The target was a ubiquitin-like domain-containing protein from the Parcubacteria group. Its site comprised a methionine-rich helix near the N terminus, the adjoining loop, and nearby strands and a second helix, a surface that mixed hydrophobic side chains with acidic ones. The binder was a 119-residue nanobody.

Target sequence: MNEEDMRKMAEDMSKISGVPKPVFLKIQYDGELQKITGKAEHSMFISEGATFSYLLHNIFIEYPEIAKRYSPGTLGFCIDGVPPKMHTPLFAGDTIIFSVPFHYSPE

Starting nanobody: QVQLVESGGGLVQAGGSLRLSCAASGITLSSTNNGWYRQAPGKERELVAGISGSRGNTYYADSVKGRFTISRDNAKNTVYLQMNSLKPEDTAVYYCAALRRSVGPGAYWGQGTQVTVSS

Modelled complex:
């Protein structure tokens, strides 16, 4: 399924009374995470009012190998240059960057 | 694995009725927003009816309002489109759709069922 078709379906479904408008985000991955995702970036949508924790949960559903290989404490996250908190709200046009430290990180 | 399977299409005379069914597996339809789209040759696919997952609120395109009714049977995990007072302009392939509210790939289509309305 292509990204434009998903965007159109999400917008169409918001015509139903009580269905929130979609919020479209850009997700970017560093080189290490790209080995799992197979892509440097993609768009995603989320319901208006959702927060970073909800986004993160859905990334792990889509790419479970990320969660398997990297504990939450080893992943880096950045939204427009600023590290988010779990309750950070997401807005249309936000770019969320996922990264990992170098391949080894002793405590 | 998510699968949506449409049935109930066919050939019908103008003024007639058809009922389309969409049986889902691998996804619980009541946790998604559902819709029926149609696509006539040379035209863009359009949403003709939608139903929300939580409250069951409905949407109808102006061209079908008053003639088509969308419904969902959650126990059967099936969404329906009752099409009454059919017109030749309703001739199209009809597609069932389901959209998760989550981030990422959460949009699904069925294979489509042909509806042909003769004058």
């Amino acid at each position: 399924m292509n990204e434009e078709d998903m965007r159109k379906m999400a917008e169409d479904m918001s015509k139903i009374s009580g269905v929130p408008k979609p919020v479209f985000l850009k997700i970017q991955y560093d080189g290490e995470l790209q080995k799992i995702t197979g892509k440097a970036e993609h768009s995603m949508f989320i319901s208006e009012g959702a927060t970073f924790s909800y986004l993160l949960h859905n990334i792990f559903i889509e790419y479970p190998e990320i969660a398997k290989r990297y504990s939450p404490g080893t992943l880096g996250f950045c939204i427009d240059g600023v590290p988010p908190k779990m309750h950070t709200p997401l807005f249309a046009g936000d770019t969320i960057i996922f990264s990992v430290p170098f391949h080894y990180s002793p405590e | 694995q998510v699968q949506l399977v449409e049935s109930g299409g066919g050939l019908v005379q103008a003024g007639g009725s058809l009922r389309l069914s969409c049986a889902a597996s691998g996804i619980t339809l009541s946790s998604t927003n559902n819709g029926w789209y149609r696509q006539a040759p040379g035209k863009e696919r359009e949403l003709v009816a939608g139903i929300s997952g939580s409250r069951g609120n409905t949407y109808y395109a102006d061209s079908v309002k008053g003639r088509f009714t969308i419904s969902r049977d959650n126990a059967k995990n099936t969404v329906y489109l009752q099409m009454n007072s059919l017109k030749p302009e309703d001739t199209a392939v009809y597609y069932c759709a389901a959209l998760r509210r989550s981030v990422g790939p959460g949009a699904y289509w069925g294979q489509g069922t042909q509806v042909t309305v003769s004058s």

All structures and outcomes described here were computed, with the predicted interface scored in place of any measurement. Numbering runs sequentially along each chain, without an antibody scheme. Each step mutated the best nanobody so far, called the parent.

At the start, the binder's CDR3 lay across both helices and a strand, with Leu99 against the target's Met9, Ala10, Met13 and Phe45. Framework Tyr37 hydrogen-bonded to target Asp12, and CDR2 met the target from Lys15 to Ser17.

## Step 1: CDR3

A98Y + G104L + P105R left predicted binding about the same, and the parent was kept. Arg105 formed a salt bridge with target Glu62, but Tyr98 and Leu104 only grazed the target, and binder Asn33 lost its packing on target Met13. The gain and the loss may have cancelled.

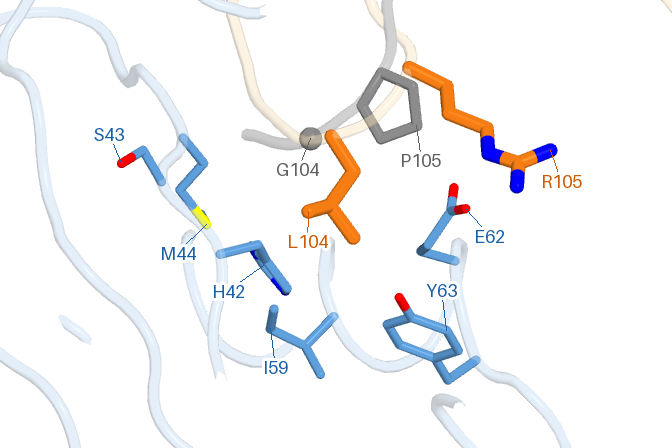
G104L and P105R near target Met44, Ile59 and Glu62, with old side chains gray, new ones orange and target residues blue. Here and below, any dashes link polar atoms that lie close in one sampled model; the text counts only contacts that most of the models share.

## Step 2: CDR3

S102G + V103I + A107Q was superior by the score and became the parent. Where Ser102 had made only glancing contact, Gly102 formed a backbone-to-backbone hydrogen bond with target Phe45. Ile103 kept Val103's contact with target Met44 and traded Ile46 and Asn58 for His42, Ile59 and Glu62. Gln107 added a hydrogen bond to the backbone of target Asn2 and packed on Met6 and Met9.

The unchanged binder Arg101 also settled on target Phe45 and Ile46 and hydrogen-bonded to Ser47. The loop seemed better seated along the strand, though no single mutation could be credited.

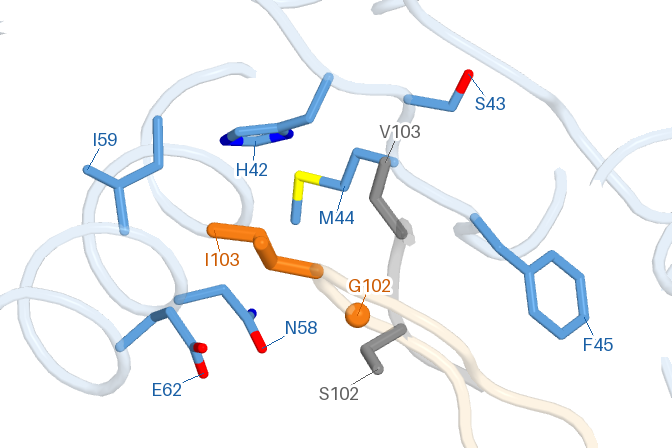
V103I and S102G near target His42, Met44, Phe45 and Glu62, with the old binder laid onto the new pose.

## Step 3: CDR3

Predicted binding was much weaker with L99Y + R100M + R101L. Tyr99 retained the target's Met9, Ala10 and Met13 but lost Phe45, and Met100 found no lasting contact. Leu101 packed where arginine had, but could not hydrogen-bond to target Ser47, and binder Gln107 lost its bond to Asn2. The larger, partly polar tyrosine may have fitted poorly between helix and strand.

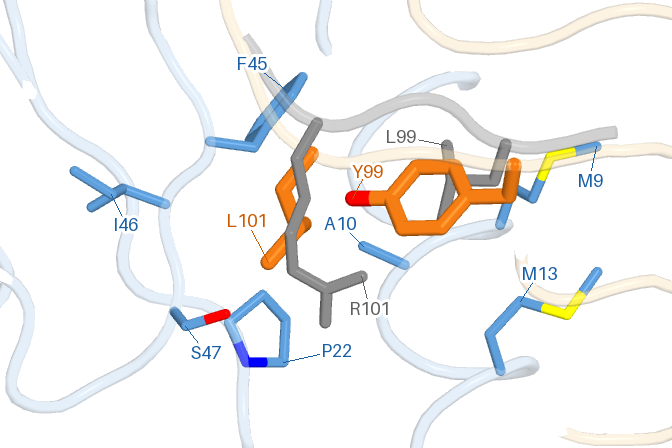
L99Y and R101L beside target Met9, Met13, Phe45 and Ser47.

## Step 4: CDR1, CDR2 and CDR3

N33Q + S52Y + L99E was far inferior by the score. The complex could not be modelled reliably, so only the old contacts offered clues. Leu99 had lain among the target's methionines and Phe45, where a glutamate would probably bury its charge without a partner.

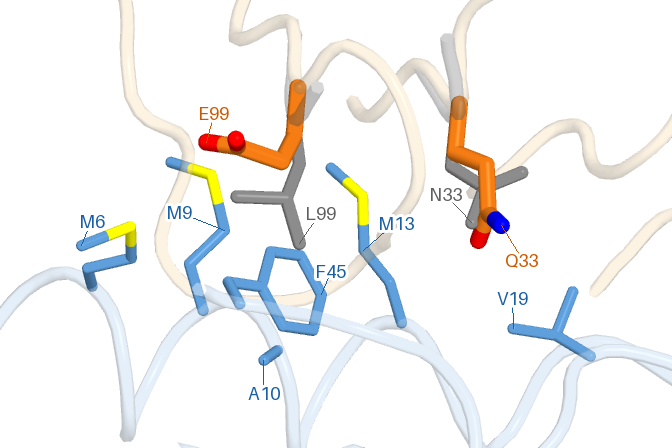
L99E and N33Q, overlaid on the parent's pose, near target Met9, Met13, Val19 and Phe45.

## Step 5: CDR2 and CDR3

With S52D + A97M + R101Y, predicted binding fell sharply and the binder's placement became uncertain. Ala97 had packed on target Met9, perhaps leaving little room for methionine. Asp52 also introduced charge at a position near the target's nonpolar Ile16 and Val19.

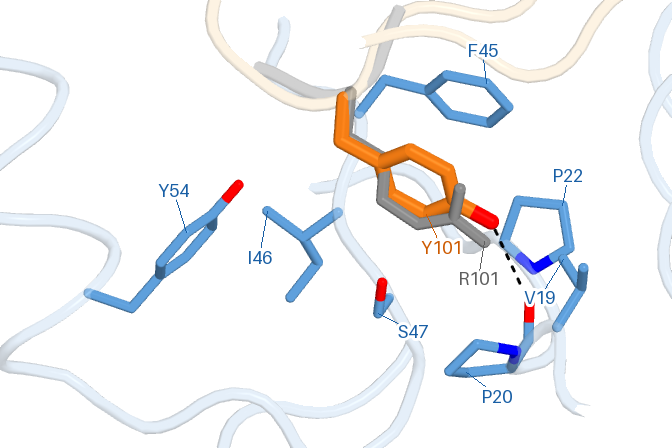
R101Y near target Pro22, Phe45, Ile46 and Ser47.

## Step 6: CDR3

L99F + R101I + G104A gave weaker predicted binding. Phe99 kept leucine's contacts and added target Met6, but Ile101 only brushed Phe45 and Ser47, giving up arginine's packing and hydrogen bond. Ala104 made no persistent contact, and binder Gln107 moved its backbone bond from target Asn2 to Asp5. The loss along the strand may have outweighed the extra packing.

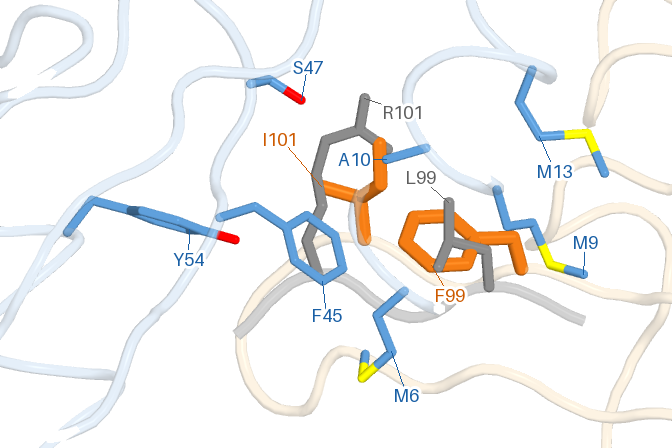
L99F and R101I beside target Met6, Met13, Phe45 and Ser47.

## Step 7: CDR1, CDR2 and CDR3

The score placed N34A + G50P + Y108W far below the parent, and no dependable pose emerged. The original residues had hardly touched the target, so lost contacts explained little. Proline, which restricts the backbone and cannot donate a hydrogen bond, may have distorted the strand leading into CDR2.

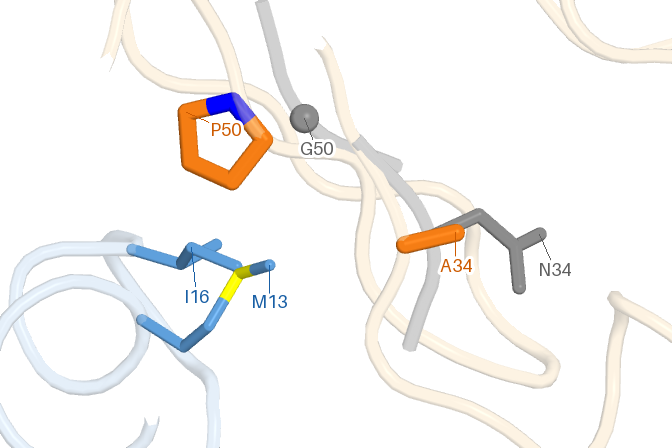
G50P and N34A near target Met13 and Ile16.

## Step 8: CDR2 and CDR3

S54G + R101L + G102S was inferior by the score. Position 54 stayed clear of the target, and Ser102 preserved the backbone bond to target Phe45, showing that this bond did not require glycine. Leu101, however, kept only Phe45 of arginine's partners, and binder Leu99 slipped off that same ring. Binder Gln107 again shifted from target Asn2 to Asp5. A looser grip on the strand was a plausible cause.

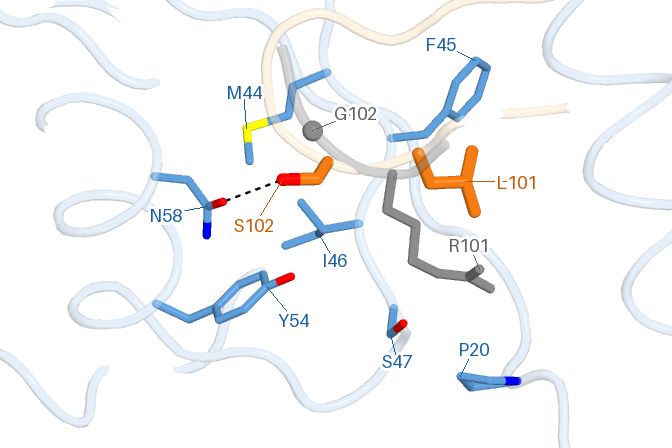
R101L and G102S along target Met44, Phe45, Ile46 and Ser47.

## Step 9: CDR1 and CDR3

Predicted binding was stronger with N33I + R100Q + R101L, which became the new parent. Ile33 kept Asn33's contact with target Met13 and exchanged Val19 for Pro22. Gln100, like arginine before it, only skimmed target Phe45, while Leu101 packed on Phe45 and Ile46 without bonding to Ser47.

Elsewhere, binder Leu99 traded target Ala10 for Pro22, binder Gln107 bonded to the backbone of target Asp5, and binder Ala97 eased off target Met9. Since R101L had also appeared in two inferior variants, its companions probably mattered. A nonpolar residue at 33 plausibly suited the hydrophobic surface beneath it.

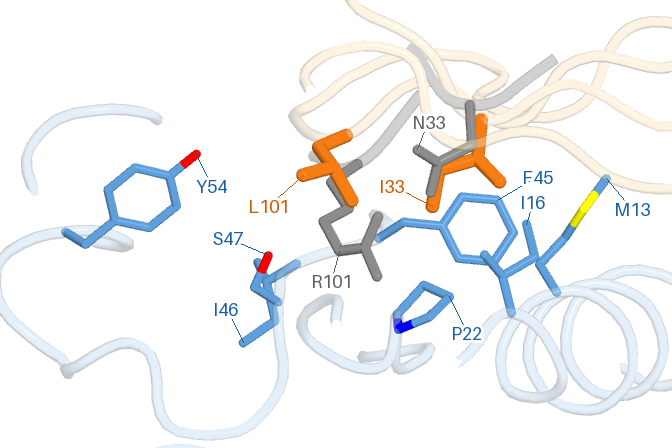
R101L and N33I near target Met13, Pro22, Phe45 and Ile46.

## Step 10: CDR2 and CDR3

G50D + Y59H + A97K proved far inferior by the score and yielded no trustworthy model. Tyr59 had packed on target Lys15 and Ile16, which the smaller histidine might cover less well. The other mutations put charges at small positions facing target Ile16 and Met9, where shedding water would be costly.

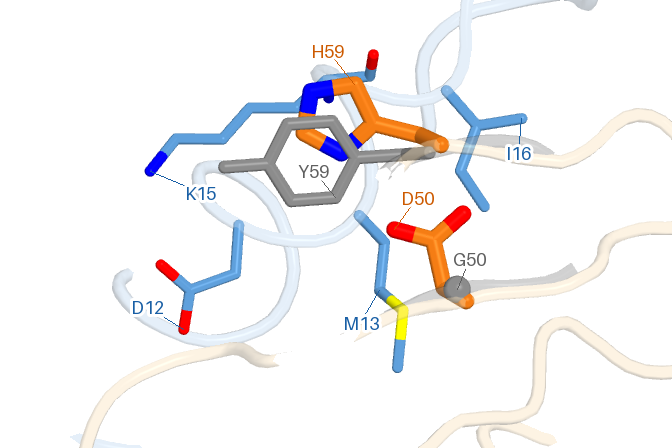
Y59H and G50D, overlaid on the parent's pose, near target Asp12, Lys15 and Ile16.

## Step 11: CDR3

G102D + G104D + Q107V greatly weakened predicted binding. Asp102 kept the backbone bond to target Phe45, and Asp104 made only marginal contacts. Val107 still packed on target Met6 and Met9 but lacked the amide that had bonded to Asp5. Binder Ile33 and Leu99 both left target Pro22. The added negative charge may also have been unfavorable against an acidic target.

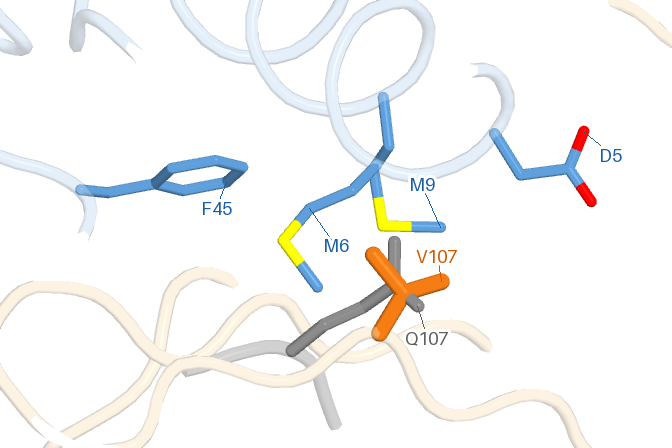
Q107V beside target Asp5, Met6 and Met9.

## Step 12: CDR3

Predicted binding was also far weaker for G102S + G106A + Q107V, whose pose was unresolved. Valine could not supply Gln107's hydrogen bond to the backbone of target Asp5, and replacing both glycines may have restricted the shapes open to the loop.

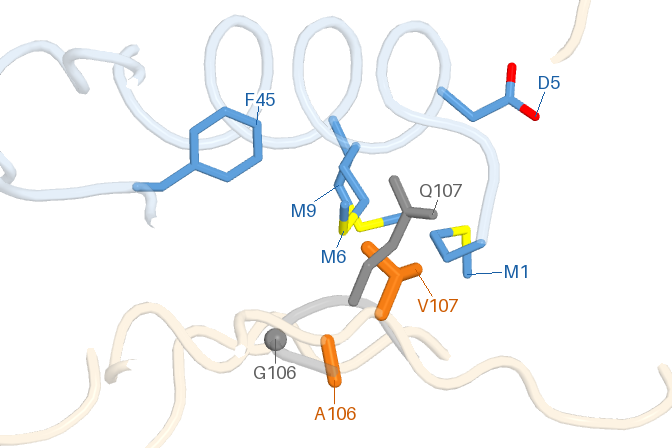
Q107V and G106A near target Asp5, Met6, Met9 and Phe45.

## Step 13: CDR2 and CDR3

S54Y + G104L + Q107V was markedly inferior by the score. Tyr54 stayed away from the target, while Leu104 gained packing on target His42 and Glu62. As in step 11, Val107 lost the bond to target Asp5, and binder Ile33 and Leu99 withdrew from Pro22. Every variant carrying Q107V had fared badly, suggesting that glutamine helped anchor the loop, although the mutation was never tested alone.

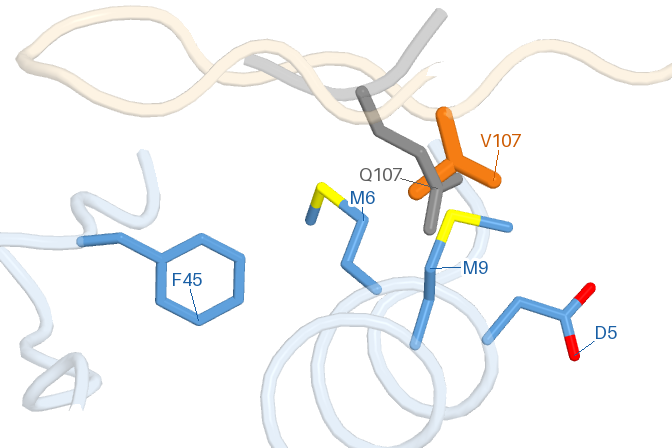
Q107V against target Asp5, Met6 and Met9.

## Step 14: CDR1, CDR2 and CDR3

G35R + T58R + L101F brought a large drop in predicted binding, with no reliable placement of the binder. Gly35 had lain close to target Met13, where a long, charged arginine might not fit. Whether Phe101 could replace leucine on target Phe45 and Ile46 remained unknown.

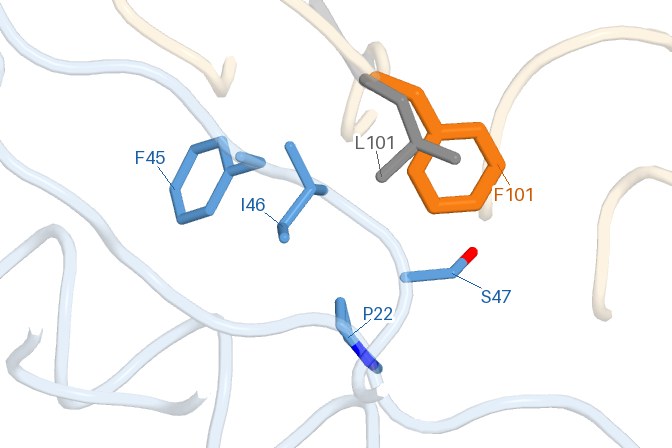
L101F, overlaid on the parent's pose, near target Pro22, Phe45 and Ile46.

## Step 15: CDR3

By the score, L99F + G102Y + G106Y was far inferior, and the docking was uncertain. All three positions had bordered target Phe45, so the new rings may have overcrowded it. Phe99 had been accommodated in step 6, which cast more suspicion on the tyrosines.

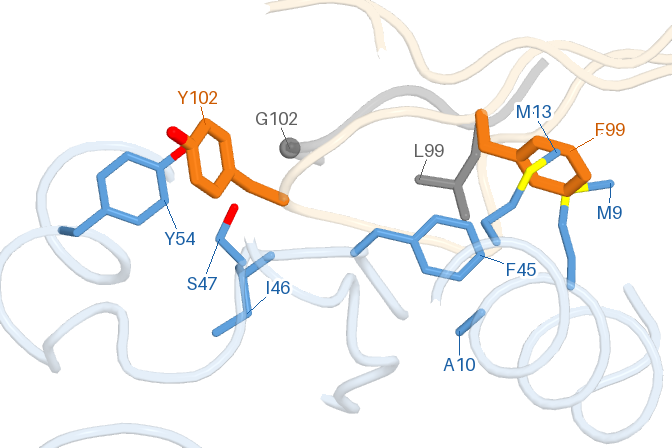
L99F and G102Y, overlaid on the parent's pose, near target Met9, Met13 and Phe45.

## Step 16: CDR1, CDR2 and CDR3

For N34D + G50K + Q100F, predicted binding was much weaker and no credible complex was obtained. None of the replaced residues had made more than slight contact. Charges at positions facing target Met13 and Ile16 offered one possible explanation.

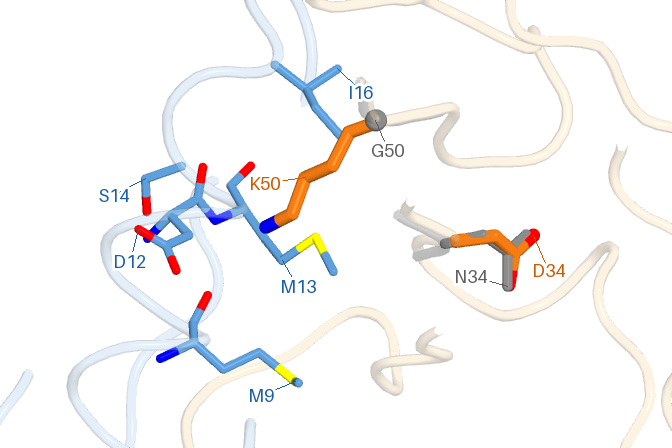
G50K and N34D, overlaid on the parent's pose, near target Asp12, Met13 and Ile16.

## Step 17: CDR2 and CDR3

I51V + I103E + G106N scored as greatly inferior, without a convincing pose. Ile103 had packed on the target's His42, Met44, Asn58, Ile59 and Glu62. Glutamate would be expected to suit the nonpolar part of that patch poorly and to repel Glu62.

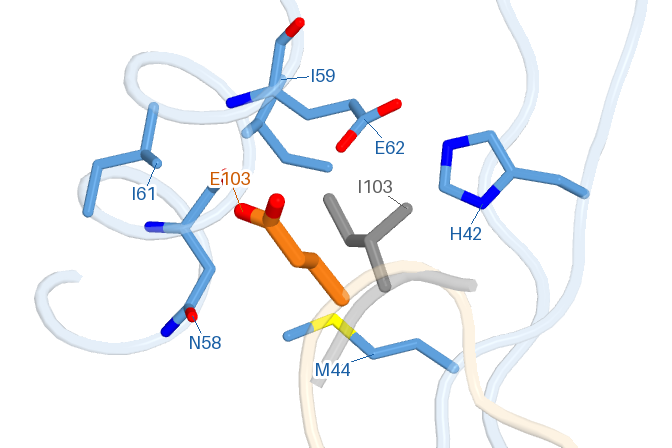
I103E among target His42, Met44, Ile59 and Glu62.

## Step 18: CDR2 and CDR3

G50K + L101Y + P105L sharply reduced predicted binding and left the pose in doubt. Leu101 had packed on target Phe45 and Ile46, whereas Gly50 and Pro105 had only light contacts. Every variant replacing Gly50 had lacked a reliable pose, hinting that the position had little room, though other mutations always accompanied the change.

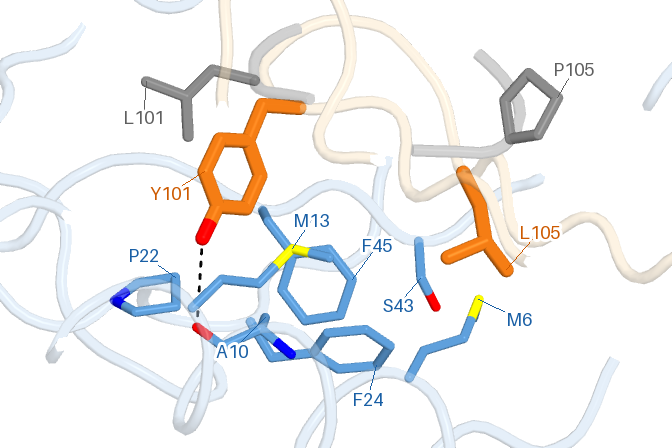
L101Y and P105L near target Met6, Pro22, Phe24 and Phe45.

## Step 19: CDR1, CDR2 and CDR3

N34L + I51L + G104R was superior by the score and was carried forward. Gly104 had merely grazed target Ser43, but Arg104 formed a salt bridge with Glu62. Leu34 and Leu51, like their predecessors, only brushed target Met13 and Ile16.

Binder Arg55 gained a hydrogen bond to the backbone of target Gly18, binder Ala97 returned to Met9, and binder Leu99 traded Pro22 for Met6. Binder Leu101 and Ile103 released target Ile46 and Asn58, respectively. The salt bridge probably helped, but a similar one from position 105 had brought no net gain in step 1, and the leucines may have contributed indirectly.

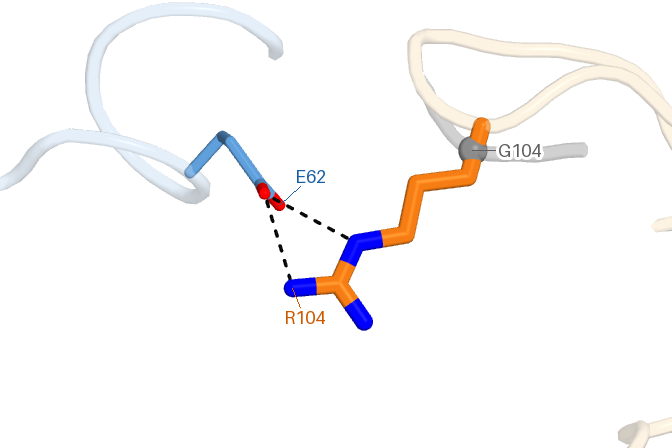
G104R beside target Glu62.

## The resulting nanobody

The best design combined the mutations of steps 2, 9 and 19: N33I + N34L + I51L + R100Q + R101L + S102G + V103I + G104R + A107Q. Its interface was modelled with confidence, and its predicted binding was far stronger than that of the starting nanobody.

Final sequence: QVQLVESGGGLVQAGGSLRLSCAASGITLSSTILGWYRQAPGKERELVAGLSGSRGNTYYADSVKGRFTISRDNAKNTVYLQMNSLKPEDTAVYYCAALQLGIRPGQYWGQGTQVTVSS

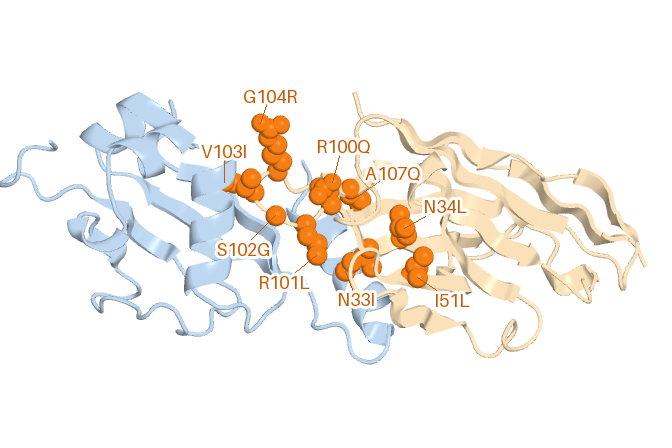
The whole final complex, with the target pale blue, the binder pale orange and side chains that differ from the start as orange spheres.

## What the target wanted

The predictions favored a hydrophobic core built from aliphatic side chains. Binder Leu99 covered the target's Met6, Met9, Ala10, Met13 and Phase45-facing surface, with Ile33 on target Met13 and Pro22, Leu101 on Pro22 and Phe45, and Ile103 on Met44 and Ile59. Binder Ala97 and Trp109 rested on target Met9, Pro105 on Phe24 and Phe45, and Tyr59 on Lys15 and Ile16.

Around this core they favored well-placed polar partners: binder Gly102 paired with the backbone of target Phe45, Gln107 with the backbone of Asp5, Tyr37 with Asp12, and Arg104 with Glu62. Binder Arg55 and Asn57 held the target's loop backbone at Gly18 and Ser17.

The predictions disfavored variants with acidic residues at binder positions 99 or 103, valine at 107, aromatic rings at 99 or 101, or replacements for Gly35, Gly50, Ala97 and Gly106. Because mutations were always tested in groups, these preferences remained inferences.